A tryptophan on a helix stands out among the aromatic and charged side chains that line this site on the target, an NRDE family protein from Bacillaceae. All structures and binding effects described here were computed, and none was measured.

Target sequence: MCLVNIAFQVVPEVPLVLAANRDEYYNRPTAPSHWWEDVPHILAGRDLLKGGTWLGVSKSGRICALTNYRDPSAFSGEKESRGHIVRSFLEGEMHARTFLEELDREKERYPGFNVIAGTREAMYSFSSKSDKPPYELPPGIHSVSNAFMNTPWPKTIKAKKKLAEWAANYEQADYSGLFALLADETRAPDEQLPQTGISLEWERILSPAFIKNKNNSYGTRSSTVILMKQDNSIDWIERTFETGIFEREQCISFTKS

Starting design, an 80-residue minibinder: MKEFEKLLEEAKENGGFKEFIEEFKEEVMEHPLELSAEGFLSEFFEKLMKIVEANADEETFKKLKQVKYDYEDMLDEMLF

Modelled complex:
Amino acid sequence: MCLVNIAFQVVPEVPLVLAANRDEYYNRPTAPSHWWEDVPHILAGRDLLKGGTWLGVSKSGRICALTNYRDPSAFSGEKESRGHIVRSFLEGEMHARTFLEELDREKERYPGFNVIAGTREAMYSFSSKSDKPPYELPPGIHSVSNAFMNTPWPKTIKAKKKLAEWAANYEQADYSGLFALLADETRAPDEQLPQTGISLEWERILSPAFIKNKNNSYGTRSSTVILMKQDNSIDWIERTFETGIFEREQCISFTKS
Amino acid sequence: MKEFEKLLEEAKENGGFKEFIEEFKEEVMEHPLELSAEGFLSEFFEKLMKIVEANADEETFKKLKQVKYDYEDMLDEMLF
């Protein structure tokens, strides 16, 4: 997954707001979000090749999201799928801090990543590329793409501004502004692009919040909005895209157990 | 890649798709960044998928799909 935006303990009625885009090759076998048959307390999309996920919630109100950390120089070819990290947290009941501390000891099993895990009461953040331990996420507006949490990339700066505006003007049942910040196809100017060790053309392609790239068959395949409300209700709203074109929206709502 | 286009046409005419896929797999896995440029490899994979699906058995087509997914996973690790 390539972009995660969080409003944590900013909106009193909605202690946790998450808005995320998953970018992937258009033809990668993927199930849209559903309650899993083999692990029925997991609500998530599913990577049908590796069996894991990038973003999910449990019926008990646990949440986990993962982004790749972009590091082309660190390729080894023998790493495990990062999607199993999210699945493992959601399957079990281990406290997020303890889970991430154990993950930190095993981080070399995986390519570079950032992970956010917890509940609407407490969220924790960890990067496998940082020399710092897992930490509790403070209340506020946060954004992460394919570098460290809150790295000021053009798309993270824009998303944080838009999310802060949405939160300041919060109205019940109004999530359209959250999808609007995820739908921004505007590329950054060359002088504002990050330098992550990939080609300039790839930096341009990957700079928007919403990626639409027919030439490489790669782009945003889903946009997901999660609202964890103070009344224990959880809304999961997901839009899927077929080669960058809106296909469907699904809404799943439940009360955490 | 010009060499692989010629080899693909030979396989299409003569039915040597399994050998072609092994050689192609080795090349793309050895040089992932060099071959990721500007959509050429994505276009070539789509062409190759169509030709193999139409002209080779299901086992050979499944093998090619796995090569494509393994290559895309490698790029996902390196680029995304």

Each variant added mutations to the reference, meaning the best binder up to that point.

## Variant 1

p.Tyr69Gln/p.Glu72Lys changed binder helix 5, where Tyr69 lay against target Pro29 and Leu49, and Glu72 against target Tyr25. The pair was predicted to impair binding and was dropped. The binder could not be placed reliably, so no contacts explained the result.

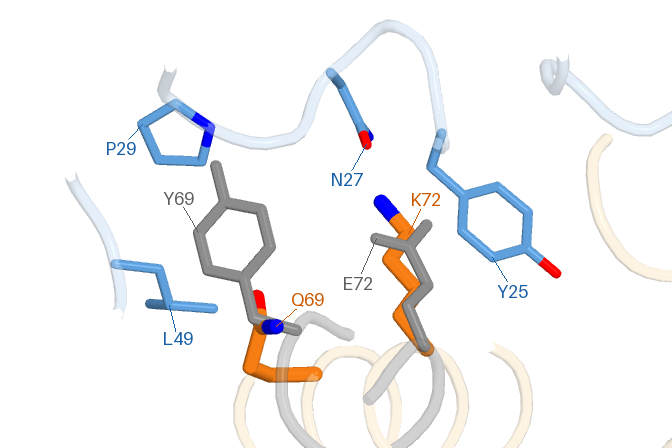
p.Tyr69Gln/p.Glu72Lys, with old side chains in gray, new ones in orange, and target Tyr25, Asn27, Pro29 and Leu49 in blue. These views use one predicted model apiece and draw its polar contacts as dashes; the text follows the consensus of the predictions, so the two can differ.

## Variant 2

Before p.Leu75Met/p.Glu77Gln, binder Leu75 only grazed target Tyr25, while Glu77 rested on target Phe75 and Pro111 and hydrogen-bonded to the Ser76 backbone. Predicted binding was stronger, and this variant became the reference.

Gln77 kept those contacts, and flexible Met75 settled against the Tyr25 ring, a plausible source of the gain. Nearby, binder Asp76 exchanged its salt bridge to target Arg82 for a backbone hydrogen bond and lost its bond to target Asn68. Binder Met78 gained a backbone bond to target Asp71.

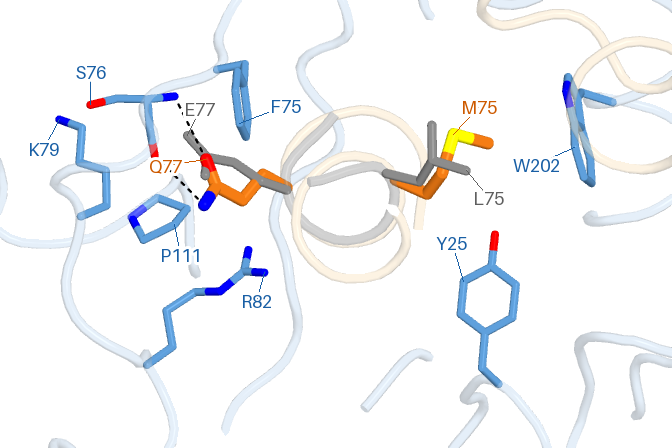
p.Leu75Met/p.Glu77Gln with target Tyr25, Phe75, Ser76 and Pro111.

## Variant 3

p.Leu33Tyr/p.Leu79Trp enlarged two binder leucines. Leu33, in helix 3, made a backbone hydrogen bond to target Trp202. Leu79, in helix 5, made one to target Arg70 and touched target Ile198 and Trp202. The mutations were predicted to destabilize the complex and were not kept.

Both positions lost Trp202, with Tyr33 brushing target Pro72 and Trp79 leaning on it. The larger rings may have fitted poorly beside the target tryptophan.

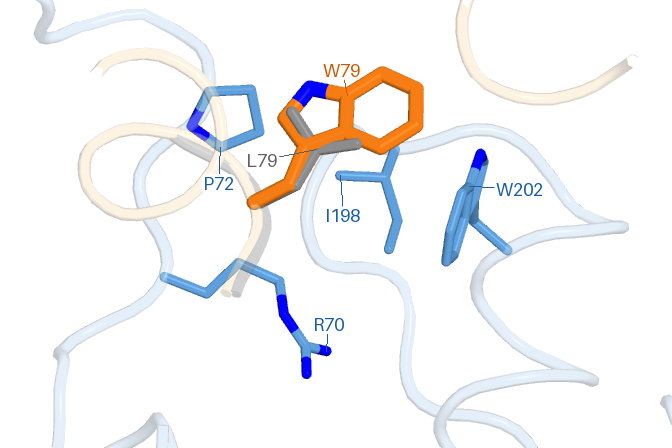
p.Leu79Trp with target Arg70, Pro72, Ile198 and Trp202.

## Variant 4

p.Glu72Phe/p.Met75Leu replaced two helix 5 residues that both lay against target Tyr25. Predicted binding was weaker, so the reference stood.

Both replacements still met Tyr25, but backbone hydrogen bonds to target Asp71, Arg82 and Asn146 disappeared, suggesting that the binder's C-terminal end had shifted.

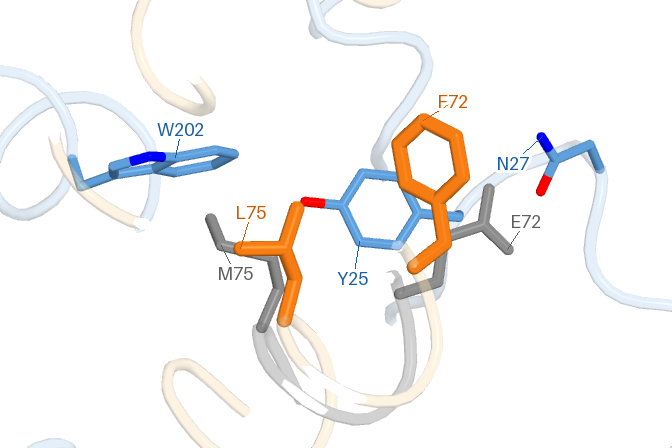
p.Glu72Phe/p.Met75Leu with target Tyr25, Asn27 and Trp202.

## Variant 5

p.Phe40Gly/p.Ser42Gly/p.Leu79Ile involved a loop phenylalanine with no lasting target contact, a helix 4 serine that skimmed target Tyr25 and Ser217, and the leucine beside target Arg70, Ile198 and Trp202. The set was predicted to stabilize the complex and was carried forward.

Gly40 approached target Asn215 and Asn216, and Gly42 bonded to Asn215 backbone to backbone. Ile79 retained Arg70 and Ile198 but left Trp202, which gained contacts with binder Ser36. Binder Met29 reached target Phe75. Removing two side chains perhaps let the backbones draw closer, although no mutation was tested alone.

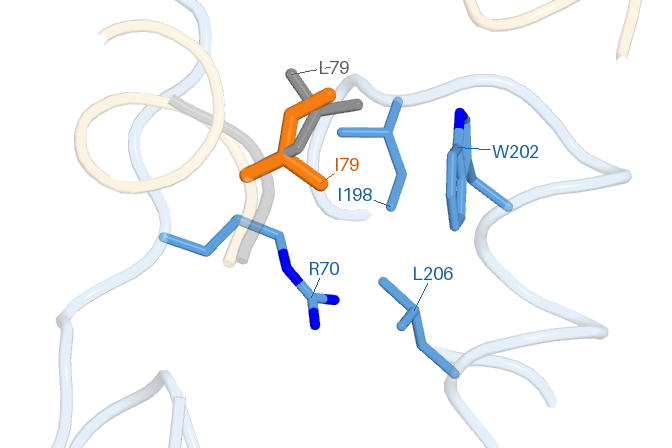
p.Leu79Ile with target Arg70, Ile198, Trp202 and Leu206.

## Variant 6

Next came p.Glu43Tyr/p.Lys68Arg/p.Tyr71Phe. Binder Glu43, in helix 4, lay along target Lys214 and Asn215, bonding to the latter's backbone. In helix 5, Lys68 and Tyr71 just reached target Asn27 and Tyr25, respectively. The changes were predicted to be harmless but offered no gain, and were not adopted.

Tyr43 kept the backbone bond and added a hydrogen bond to Asn215 while losing Lys214, possibly an even trade. Arg68 and Phe71 stayed peripheral.

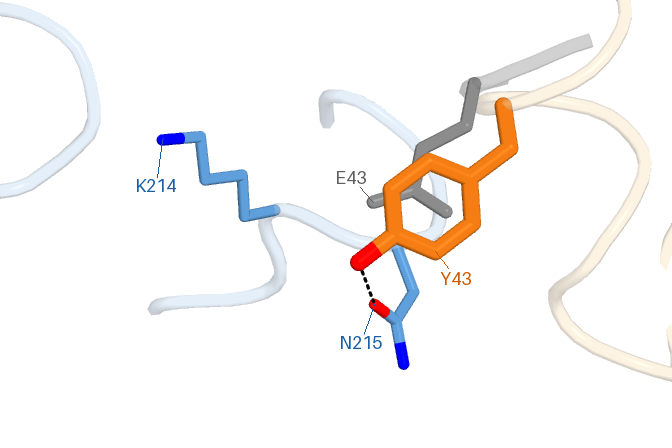
p.Glu43Tyr with target Lys214 and Asn215.

## Variant 7

p.Ala37Val/p.Met74Tyr altered a helix 3 alanine at the edge of target Ser199 and Trp202, and a helix 5 methionine on target Phe75. The combination was predicted to be harmful and was discarded.

Val37 found no stable partner. Tyr74 held Phe75, but binder Met29 and Gln77 lost it, and binder Tyr69 lost target Pro29. Added bulk at either site may have displaced the binder.

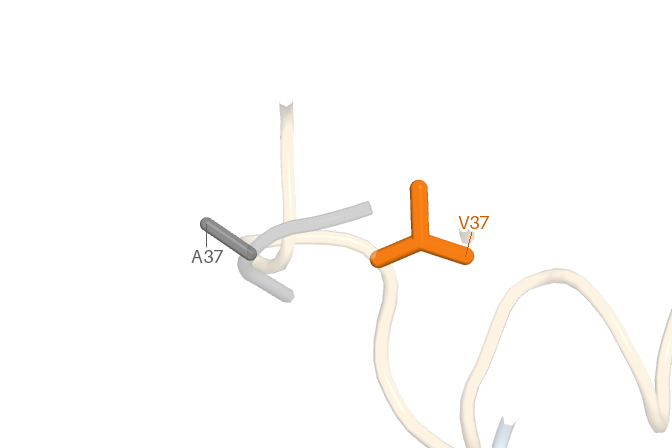
p.Ala37Val, with the old binder laid onto the new pose and no target residue near enough to draw.

## Variant 8

p.Ala37Gln/p.Phe80Gln changed the same alanine and the binder's last residue. Phe80 sat among target Tyr25, Trp202, Leu206 and Tyr218, its backbone bonded to target Asn68 and Asn146. Predicted binding was about the same, and the reference was retained.

Gln37 rested on target Ser199. Gln80 touched target Cys2 and hydrogen-bonded to target Asp23, Asn68, Arg70 and Tyr218, while binder Met75 and Ile79 picked up Trp202. These gains may have offset the missing ring and binder Glu43's lost hold on target Asn215.

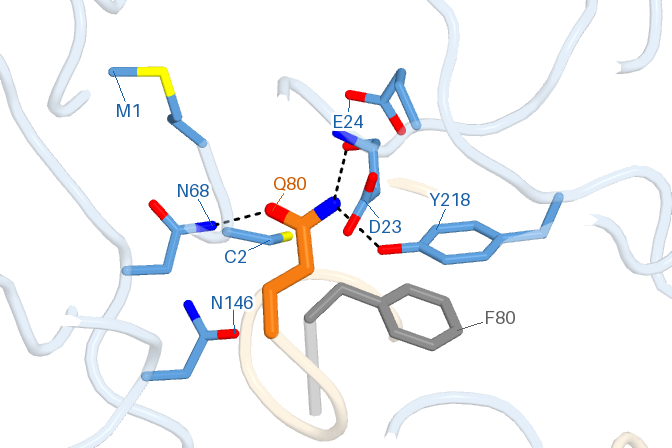
p.Phe80Gln with target Cys2, Asp23, Asn68 and Tyr218.

## Variant 9

In p.Ser36Tyr/p.Tyr71Leu, the outgoing helix 3 serine touched and hydrogen-bonded to target Trp202, and the tyrosine grazed target Tyr25. This variant was predicted to impair binding and was set aside.

Tyr36 made only glancing contact with target Tyr25 and Asn216, Leu71 had no regular partner, and binder Glu46 lost its bond to target Asn27. Tyrosine was probably too large to take the serine's place against Trp202.

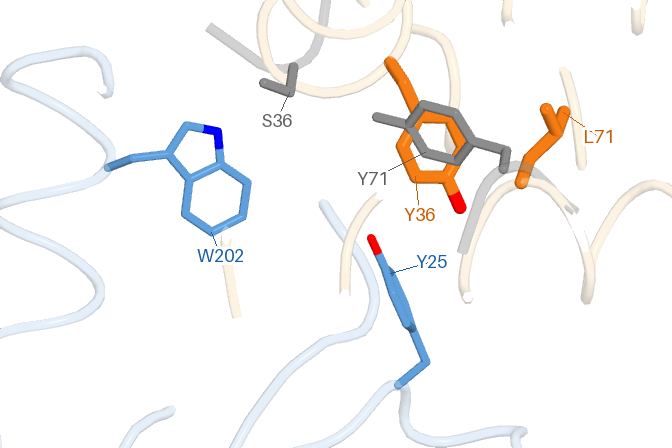
p.Ser36Tyr/p.Tyr71Leu with target Tyr25 and Trp202.

## Variant 10

p.Glu43Lys/p.Phe80Ile reversed the binder's charge beside target Lys214 and Asn215 and replaced the ring lying among target Tyr25, Trp202, Leu206 and Tyr218. Predicted binding was weaker, leaving the reference unchanged.

Lys43 lost Lys214, perhaps through repulsion. The smaller Ile80 lost Trp202, Leu206 and the bond to target Asn146, and unlike glutamine it had no polar side chain to compensate. Binder Asp76 regained its salt bridge to target Arg82, but binder Asp73 lost its bridge to target Arg28.

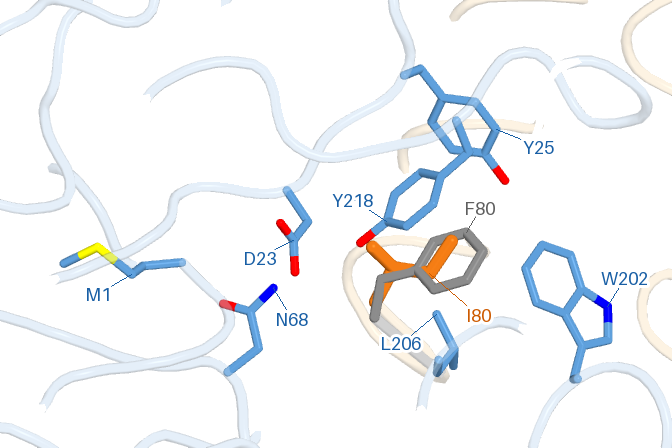
p.Phe80Ile with target Tyr25, Trp202, Leu206 and Tyr218.

## Variant 11

p.Glu72Val/p.Asp73Gln/p.Met75Trp replaced two helix 5 residues on target Tyr25 and the aspartate that formed salt bridges with target Arg28 and Lys50. It was predicted to destabilize the complex severely and was rejected.

No dependable model of the complex emerged. Loss of charge pairing and crowding at Tyr25 were both possible causes.

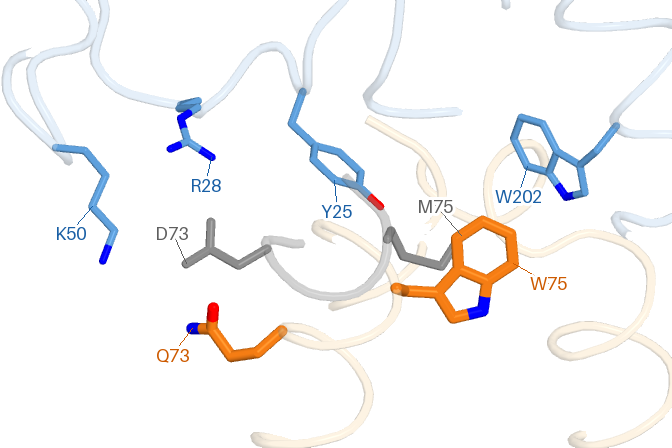
p.Asp73Gln/p.Met75Trp with target Tyr25, Arg28, Lys50 and Trp202.

## Variant 12

p.Lys68Asn/p.Glu72Gln neutralized a helix 5 lysine that hardly reached target Asn27 and the glutamate on target Tyr25. The pair was predicted to improve binding and joined the reference.

Both new amides hydrogen-bonded to Asn27, which binder Glu46 released, and Gln72 stayed on Tyr25. Amides both donate and accept hydrogen bonds, which likely suited an asparagine partner.

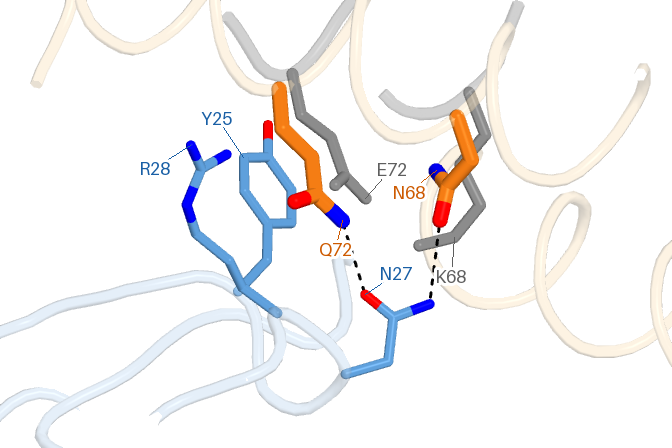
p.Lys68Asn/p.Glu72Gln with target Tyr25, Asn27 and Arg28.

## Variant 13

p.Gly42Leu/p.Tyr71Ile changed the helix 4 glycine lightly touching target Asn215, Asn216 and Ser217, and the tyrosine at the fringe of target Tyr25. Predicted binding was far weaker, and neither mutation was kept.

Leu42 pressed against target Tyr25 and Trp202, while Ile71 made no consistent contact. Binder Glu43 lost target Lys214 and Asn215, including the backbone bond, so the leucine may have pushed helix 4 off that loop.

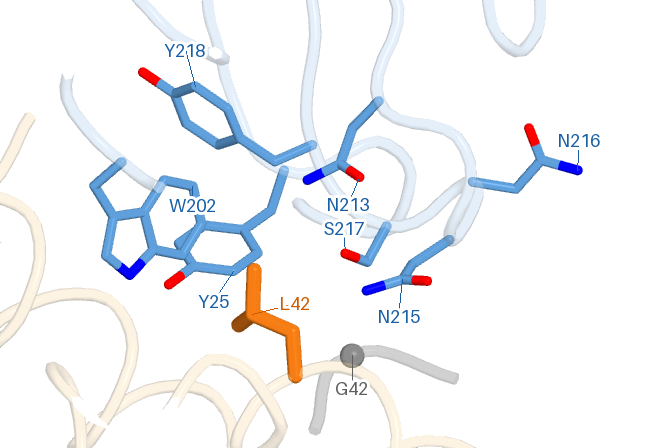
p.Gly42Leu with target Tyr25, Trp202, Asn215, Asn216 and Ser217.

## Variant 14

Before p.Glu46Asn/p.Met75Ile/p.Ile79Leu, Glu46 in binder helix 4 bonded to target Ser217, Met75 lay on target Tyr25, and Ile79 met target Arg70 and Ile198. The set was predicted to be very harmful and was dropped.

Asn46 added a bond to target Asn27 and Leu79 reached target Trp202, but branched Ile75 nearly lost Tyr25. Looser packing there may have contributed, though the contacts did not explain so large a decline.

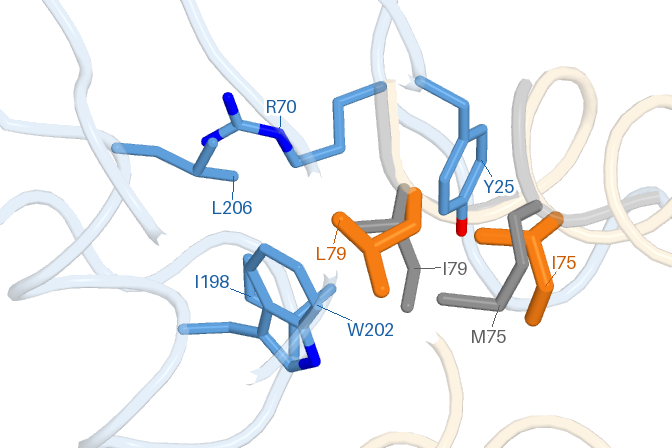
p.Met75Ile/p.Ile79Leu with target Tyr25, Arg70, Ile198 and Trp202.

## Variant 15

p.Met74Leu/p.Gln77Lys altered two helix 5 residues on target Phe75, of which the glutamine also met target Pro111 and Ser76. Predicted binding was essentially unchanged, so the reference stayed.

Leu74 preserved the Phe75 contact, and binder Pro32 joined it. Lys77 left Phe75 and Ser76, kept Pro111 and bonded to the backbones of target Ala74 and Gly77, apparently a comparable arrangement.

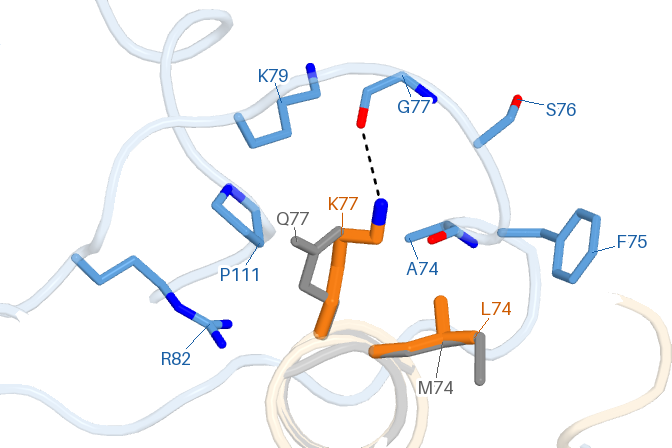
p.Met74Leu/p.Gln77Lys with target Ala74, Phe75, Ser76, Gly77 and Pro111.

## The resulting design

Variant 12 was best overall, with predicted binding far stronger than the start. It carried p.Phe40Gly/p.Ser42Gly/p.Lys68Asn/p.Glu72Gln/p.Leu75Met/p.Glu77Gln/p.Leu79Ile.

Final sequence: MKEFEKLLEEAKENGGFKEFIEEFKEEVMEHPLELSAEGGLGEFFEKLMKIVEANADEETFKKLKQVNYDYQDMMDQMIF

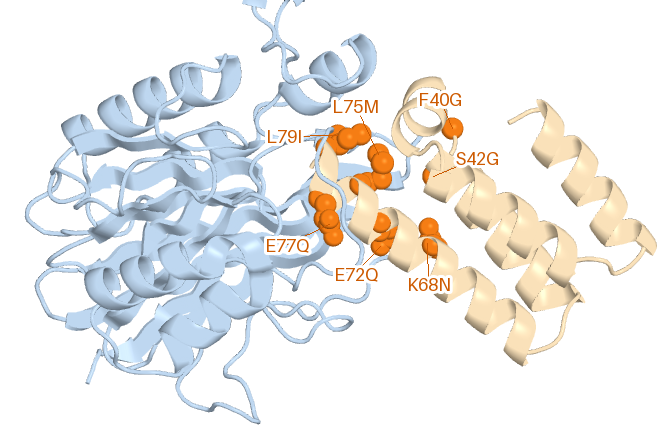
The final complex, with the target pale blue, the binder pale orange and side chains differing from the start as orange spheres.

## What the predictions favored

Mutations always came in groups, so preferences at single positions were inferred. Binder helix 5 carried most of the interface. The predictions favored Met75 on target Tyr25, amides at binder positions 68 and 72 facing target Asn27, and Ile79 against target Ile198. The best design also retained Tyr69 on target Pro29 and Leu49, and acidic Asp73 between target Arg28 and Lys50. Binder position 80 accepted phenylalanine or a hydrogen-bonding glutamine, 74 methionine or leucine, and 77 glutamine or lysine.

Elsewhere, small binder residues were favored: Ser36 against target Trp202, and Gly40 and Gly42 beside the target's Asn215 loop. The predictions argued against variants with bulk at binder positions 36 or 42, large rings at 33, 74 or 79, lysine or hydrophobic residues at 72, a neutral 73, isoleucine at 80, or leucine, isoleucine or tryptophan in place of Met75.